Researcher: The target is DNA-directed RNA polymerase subunit Rpo5, from the TACK group: MRSSSKKKIDISNHELVPKHEILQLEEAYKLVKELGIKPEQLPWIRASDPVAKSIGAKPGDIIKITRKSPFTGESVTYRYVITG

The starting antibody Fv, numbered sequentially along each chain, is: VH: EVQLVESGPALVKPTQTLTLTCSFSGFSISTSVVVLSWIRQPPGKALEWLALIIMDEDDEYITYSSSLKTRLTISKDTSKSQVVLTMTNMDPVDTATYYCARVKESSSTGAYAIDLWGRGTLVTVSS VL: QPVLTQPPSASGTPGQRVTISCSGSSSIFGDYDISWYQQVPGTAPKLLIYGASYRASGVPDRFSGSKSATSASLAISGLQSEDEADYYCAAIKIFLKEPLVFGGGTKLTVL

Modelled complex:
């Protein structure tokens, strides 16, 4: 859920690059159980993607992407890592 | 004490369905997510993966060997702390020691490995 | 289907250093976690090495592991007669279609 923020923030400090983190077993299992899907049915990201590569993500991993904005708040999305 | 114990028939006839039970103790699926796998080894031959189950108290996620998928079913019995494997249409080539094994994710490295094996149970399929 | 290949046999004399290889495609060694297991005849396998190079609890320092782009190696230094066993490499990645793959095994003989 997004929320609006009226605060003025120095744009040079604004987090425009979303945080990417690889889910460990319990978090990944809980996510796929909650959604009632197989991991590969999540939206994909390639292992060669620069950010996926930078965090050491590998095919079969699930990445949690957290985007923060001082105006809209925090959102979370998930990606399944595929070959390529 | 953390244990996995396989049980089932020592001898089956061709075409019969094999049912194996893995009883686990010393850890619980009510307090954590657990990964178990069935693995077999024909006498004098290599280890072969059959199936894997990721489970908690309420639910599970199951993967089968692609070559054996049509013959395998895995399920859990939470009340008995057991995982059950069935394998249909047994043939003499299926003669093997069947192992139950636990797969664990290292908290420090994130790497997966089999940290616990049952003693195995030999199943012979008569000719 | 992913495949791990090991030499069928290896040998050494007490005190020597022996290595056992495990080879496969770059995708296996890039994507999967590599582990090694010792199986003394008549017993279940036991974990020696996880994460390609970390020793399991209780495993002597003379066992070590390493990995490259297309292979992994198990090294046993100071070889002892009780090291005579079968050794298996394995590749594990839980959410892939083939989450667990074993090598063909290597029979180590201590002469």
């Amino acid at each position: 859920m997004r929320s609006s923020s009226k605060k003025k923030i120095d744009i040079s400090n604004h987090e425009l690059v979303p945080k990417h983190e690889i889910l460990q077993l319990e978090e990944a299992y809980k996510l796929v159980k909650e959604l009632g899907i197989k991991p590969e049915q999540l939206p994909w990201i390639r292992a060669s993607d620069p950010v996926a590569k930078s965090i050491g993500a590998k095919p079969g991993d699930i990445i949690k992407i957290t985007r923060k904005s001082p105006f809209t708040g925090e959102s979370v999305t998930y990606r399944y890592v595929i070959t390529g | 004490e953390v244990q996995l114990v396989e049980s089932g028939p020592a001898l089956v006839k061709p075409t019969q369905t094999l049912t194996l039970t893995c009883s686990f103790s010393g850890f619980s699926i009510s307090t954590s997510v657990v990964v178990l796998s069935w693995i077999r080894q024909p006498p004098g031959k290599a280890l072969e993966w059959l199936a894997l189950i990721i489970m908690d108290e309420d639910d599970e996620y199951i993967t089968y060997s692609s070559s054996l998928k049509t013959r395998l079913t895995i399920s859990k019995d939470t009340s008995k702390s057991q995982v059950v494997l069935t394998m249909t249409n047994m043939d003499p080539v299926d003669t093997a020691t069947y192992y139950c094994a636990r797969v664990k994710e290292s908290s420090s490295t994130g790497a997966y490995a089999i940290d616990l094996w049952g003693r195995g149970t030999l199943v012979t399929v008569s000719s | 289907q992913p495949v791990l290949t090991q030499p069928p046999s290896a040998s050494g004399t007490p005190g020597q250093r022996v290595t056992i290889s495990c080879s496969g495609s770059s995708s296996i060694f890039g994507d999967y976690d590599i582990s090694w297991y010792q199986q003394v005849p008549g017993t279940a396998p036991k974990l020696l090495i996880y994460g390609a190079s970390y020793r399991a609890s209780g495993v002597p320092d003379r066992f070590s592991g390493s990995k490259s782009a297309t292979s992994a190696s198990l090294a046993i230094s100071g070889l002892q007669s009780e090291d005579e066993a079968d050794y298996y490499c394995a590749a594990i990645k839980i959410f892939l279609k083939e989450p667990l793959v074993f090598g063909g095994g290597t029979k180590l003989t201590v002469l």

Modeller: Every structure and binding effect here is a prediction, and none of these antibodies has been made or assayed.

Researcher: Round one is VH Y61F with VL F95Y. VH Y61 rests against target Y29, K38 and P39. VL F95 lies on target A28 and P39, its backbone hydrogen-bonded to Y80. What happens?

Modeller: The pair is predicted to weaken binding greatly, and no reliable pose emerges. One ring loses a hydroxyl and the other gains one, so either site may be sensitive to polarity.

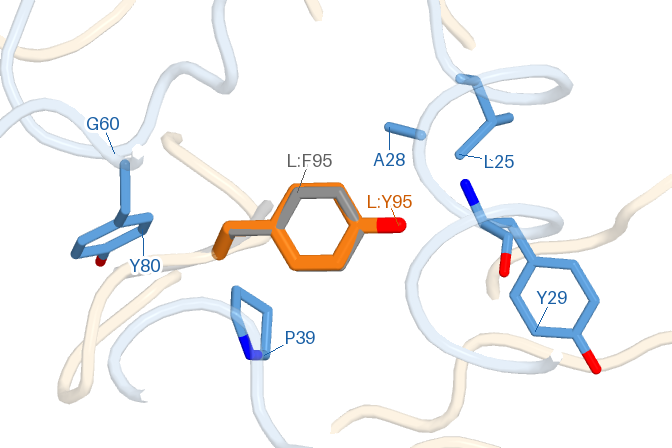
VL F95Y near target A28, P39 and Y80, with the old side chain gray, the new one orange and target residues blue. Here and below, any dashes link polar atoms that lie close in one sampled model; some don't hold up in repeat predictions, and the text doesn't count them.

Researcher: What about VH Y61R with VL F95E/L96I? VL L96 sits against target P59 and G60.

Modeller: Predicted binding weakens sharply, again without a dependable pose. Replacing both aromatic rings with charged groups probably sacrifices nonpolar packing around target P39.

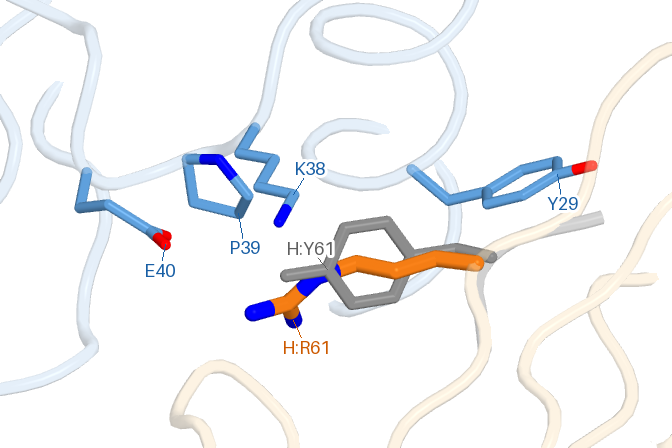
VH Y61R, overlaid on the earlier pose, near target Y29, K38 and P39.

Researcher: Next is VH D56Y/E60W with VL K93I. VH D56 hydrogen-bonds to target Y29, which VH E60 only grazes. VL K93 touches target G60 and forms a salt bridge with D61.

Modeller: These are predicted to weaken binding severely, leaving the placement uncertain. Isoleucine cannot keep the salt bridge, and the large rings may crowd target Y29.

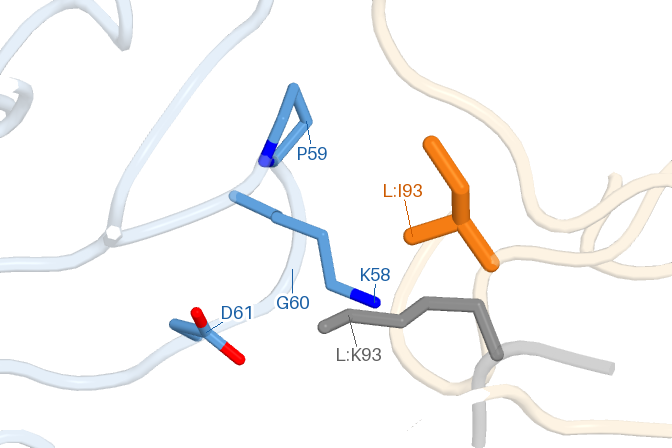
VL K93I beside target G60 and D61.

Researcher: And VH V33I/E60S? V33 contacts target L25, E26 and Y29, with a backbone hydrogen bond to E26.

Modeller: This is predicted to strengthen binding and becomes the current lead. VH I33 keeps the packing without that bond, while the VH S60 backbone bonds to target Y29 and K33. Target L25 gains VL F95 but loses packing from VH V35 and a hydrogen bond from VH E105. Fuller nonpolar packing or a closer-seated CDR-H2 could explain the gain.

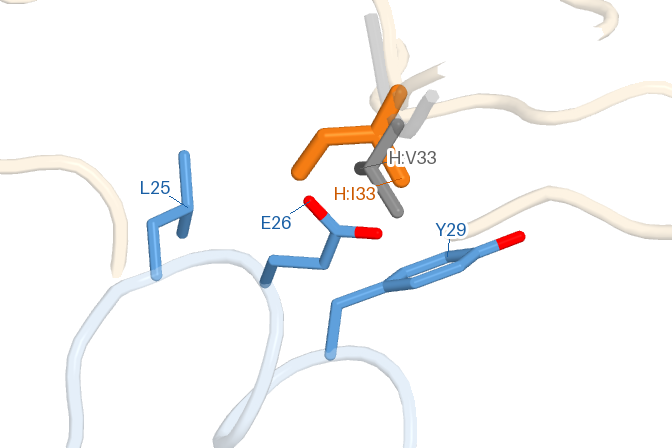
VH V33I against target L25, E26 and Y29.

Researcher: From there, how does VH I33T/V35F/I54L fare? I33 covers target L25, E26 and Y29, V35 now just brushes L25, and I54 leans on Y29.

Modeller: Binding is predicted to weaken greatly, with no trustworthy pose. Added polarity and altered shapes may spoil the fit against this target helix.

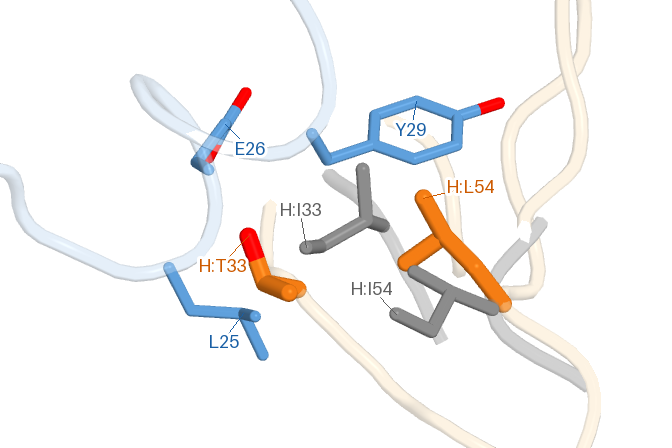
VH I33T and I54L, overlaid on the earlier pose, near target L25, E26 and Y29.

Researcher: Take VH I33P/Y61E with VL L96R. In the current lead, VH Y61 touches target Y29 and P39, and VL L96 touches P59 and G60.

Modeller: The prediction is much weaker binding. VH P33 keeps the isoleucine's contacts, and VH E61 gains a salt bridge to target K33 but leaves P39. VL R96 hardly reaches the target, and VL G30 loses its backbone bond to target K58. The new charge pair apparently cannot offset the losses.

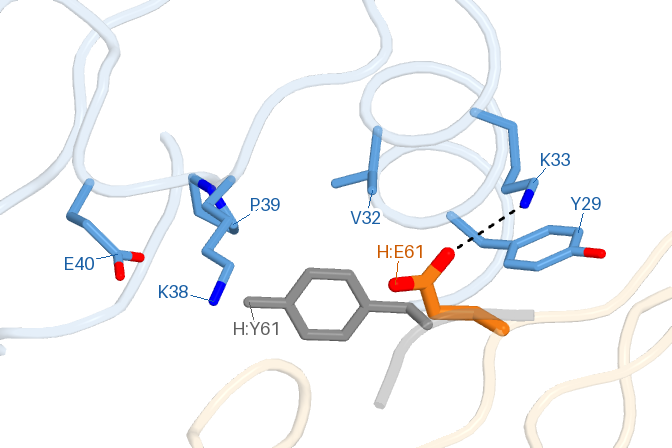
VH Y61E near target Y29, K33 and P39.

Researcher: What of VH V35I/I54D, at the edge of target L25 and against Y29 respectively?

Modeller: They are predicted to weaken binding drastically, and no pose is convincing. Burying aspartate against an aromatic ring is plausibly costly, though the bulkier VH I35 may contribute.

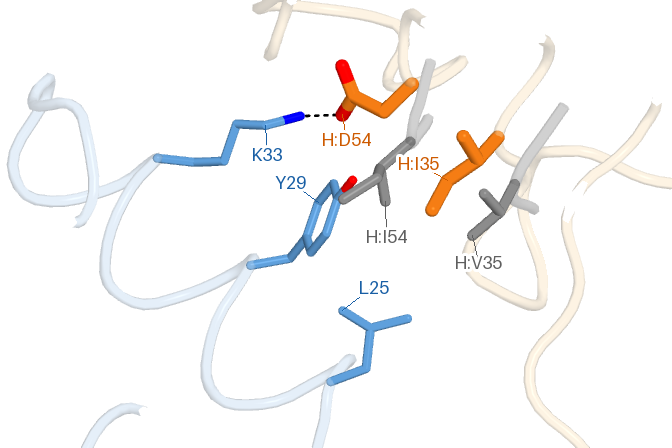
VH I54D and V35I near target L25, Y29 and K33.

Researcher: Now VH K104R/Y112F/A113G, in CDR-H3. Only Y112 has a steady contact, with target L25.

Modeller: Predicted binding strengthens, making this the current lead. VH F112 stays on target L25, and the other two remain without steady contacts. VH E105 regains its bond to the L25 backbone, although VL K67 nears the like-charged target K58. The loop may settle better, but no single mutation can be credited.

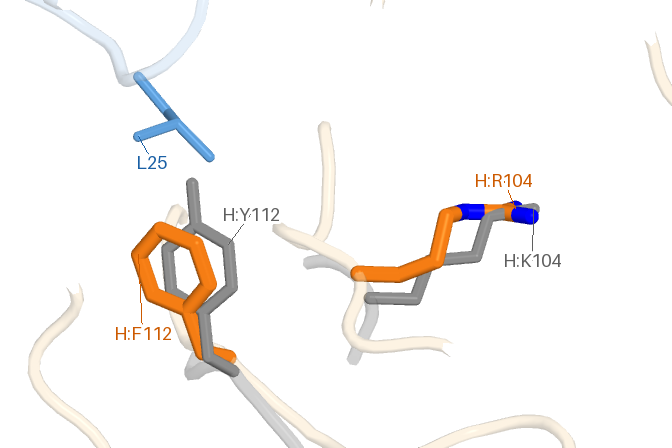
VH Y112F and K104R, shown with target L25.

Researcher: Suppose we take VH I33L/I54T/F112Y. Those residues cover target L25, E26 and Y29.

Modeller: That is predicted to weaken binding substantially. All keep their packing partners, VH T54 adds a hydrogen bond to target Y29, and VL F95 reaches that ring too. VH D58 replaces D59 at target K33, forming a salt bridge. These contacts don't explain the loss.

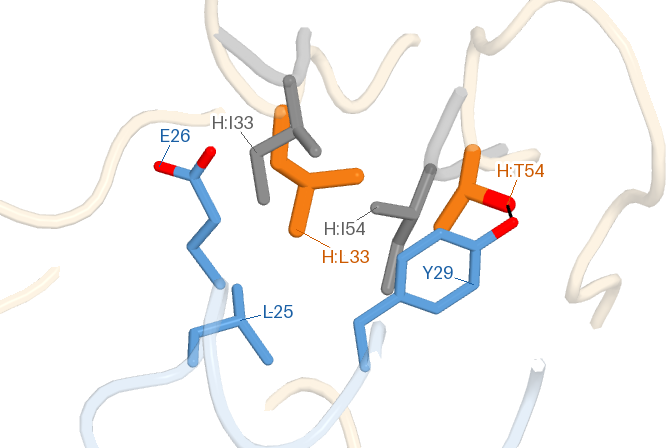
VH I33L and I54T beside target L25, E26 and Y29.

Researcher: And VH D59W with VL F95T? VH D59 touches target K33 and bonds to Y29 through its backbone. VL F95 now nestles among target L25, A28, P39, G60 and I62.

Modeller: Expect binding to weaken greatly, with no clear pose. Threonine is probably too small for that nonpolar hollow, and tryptophan may disrupt CDR-H2.

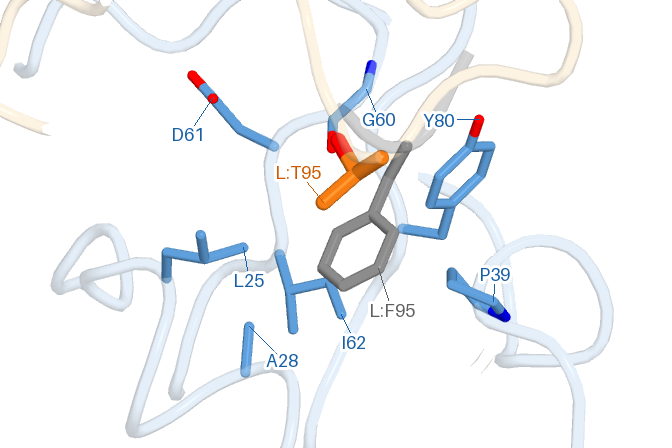
VL F95T, overlaid on the earlier pose, among target L25, A28, P39 and I62.

Researcher: How about VH I33F with VL L96V? VH I33 still lies on the target's L25 helix, and VL L96 on its P59 and G60.

Modeller: Together they are predicted to weaken binding considerably, even though VL K67 leaves target K58. VH F33 keeps the same partners, but VL V96 only skims the surface. Valine may be too short, or the ring may fit poorly.

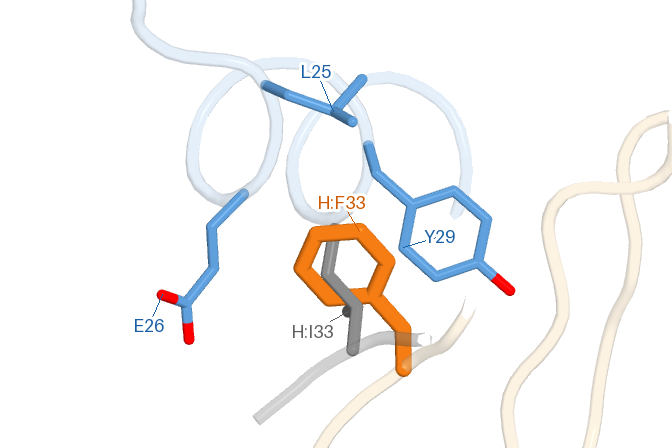
VH I33F against target L25, E26 and Y29.

Researcher: The next round is VH S32R with VL F29I. VH S32 grazes target E26, and VL F29 has no lasting contact.

Modeller: The pair is predicted to strengthen binding and is carried forward as the current lead. Neither residue gains a contact, so the cause is unclear. Arginine may be attracted to the acidic target E26, and VL K67 no longer sits near target K58, possibly easing repulsion.

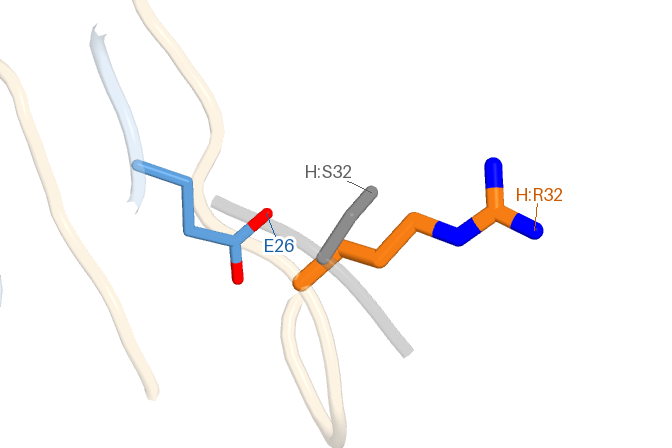
VH S32R near target E26.

Researcher: What does VH D56Y/D59W/Y61M do? All three original residues engage target Y29, with VH D59 also on K33 and VH Y61 on P39.

Modeller: It is predicted to weaken binding heavily, and the antibody docks differently. VH Y56 meets target V32 and K38, VH W59 meets A28, V32, P39 and I62, and VH M61 meets L25. Losing the hold on target Y29 likely undoes the original arrangement.

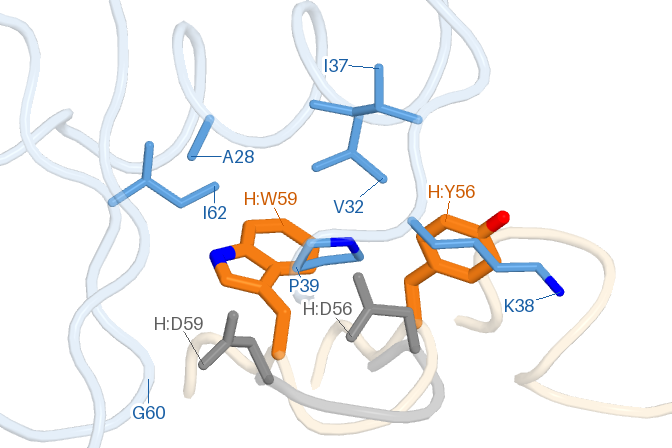
VH D59W and D56Y, with the old binder overlaid on the new pose, near target V32, K38 and P39.

Researcher: Consider VH S60R with VL D31F/F95H. The VH S60 backbone bonds to target K33, VL D31 touches target P59, and VL F95 occupies its hollow.

Modeller: Modelled binding weakens steeply. VH R60 loses that bond, VH Y61 leaves target Y29, and VL H95 gives up target A28 and I62. VL F31 adds contact with target K58, while VH R32 and D56 form salt bridges to target E26 and K33 respectively. The lost packing probably matters more.

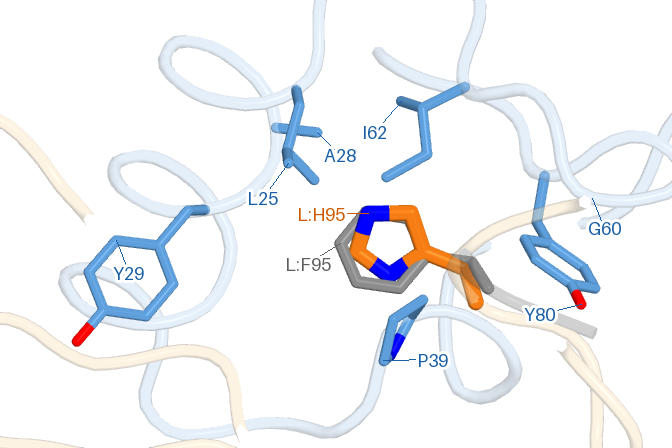
VL F95H among target L25, A28, P39 and I62.

Researcher: And VH E105H with VL F95N, in that same hollow? VH E105 lies against target Q24 and L25, bonding to the L25 backbone.

Modeller: A large weakening of binding is predicted. VH H105 merely brushes target Q24. VL N95 bonds to the target G60 backbone and keeps P39 and Y80, but abandons L25, A28 and I62. VL K97 picks up target E40. Both mutations release target L25, a likely cause.

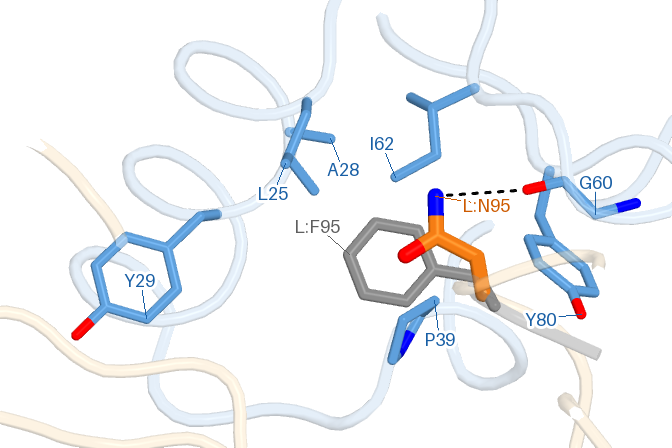
VL F95N near target L25, P39, G60 and Y80.

Researcher: What about VH T31V with VL L96K? VH T31 scarcely meets target E26, while VL L96 covers target P59 and G60.

Modeller: These are predicted to weaken binding, though less severely. VH V31 has no steady contact, VL K96 retains only target G60, and VL F95 slips off target I62. Lysine seems a poorer partner for proline than leucine is.

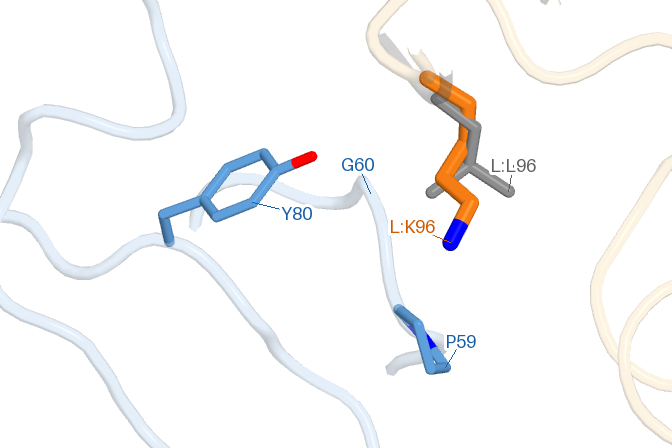
VL L96K beside target P59, G60 and Y80.

Researcher: Which design comes out best?

Modeller: The one carrying VH S32R/V33I/E60S/K104R/Y112F/A113G and VL F29I. It has a confidently modelled interface and is predicted to bind far more strongly than the start: VH: EVQLVESGPALVKPTQTLTLTCSFSGFSISTRIVVLSWIRQPPGKALEWLALIIMDEDDSYITYSSSLKTRLTISKDTSKSQVVLTMTNMDPVDTATYYCARVRESSSTGAFGIDLWGRGTLVTVSS VL: QPVLTQPPSASGTPGQRVTISCSGSSSIIGDYDISWYQQVPGTAPKLLIYGASYRASGVPDRFSGSKSATSASLAISGLQSEDEADYYCAAIKIFLKEPLVFGGGTKLTVL

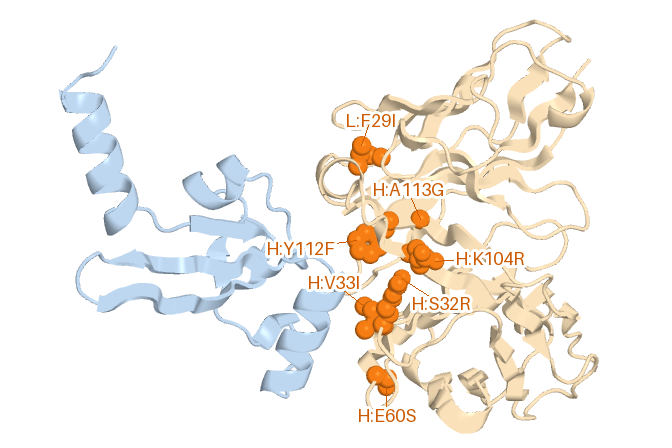
The final complex, with the target pale blue, the binder pale orange and side chains that differ from the start as orange spheres.

Researcher: So what does this target want from a binder?

Modeller: The predictions favor close nonpolar packing around target L25, Y29 and P39. That means isoleucine at VH 33 and 54, aromatic rings at VH 61 and 112, phenylalanine at VL 95, and leucine at VL 96 against target P59 and G60.

They also favor keeping the polar anchors: VH D56 and the VH D59 backbone to target Y29, the backbone of a small VH S60 to target K33, VH E105 to the target L25 backbone, and VL K93 to target D61.

Mutations always came in groups, so individual preferences are inferences. Still, the predictions argue against smaller or more polar residues at VL 95, charge at VL 96 or VH 61, new bulky rings in CDR-H2, and trading packing for extra salt bridges. The gains come from conservative changes at the core combined with changes around its edge.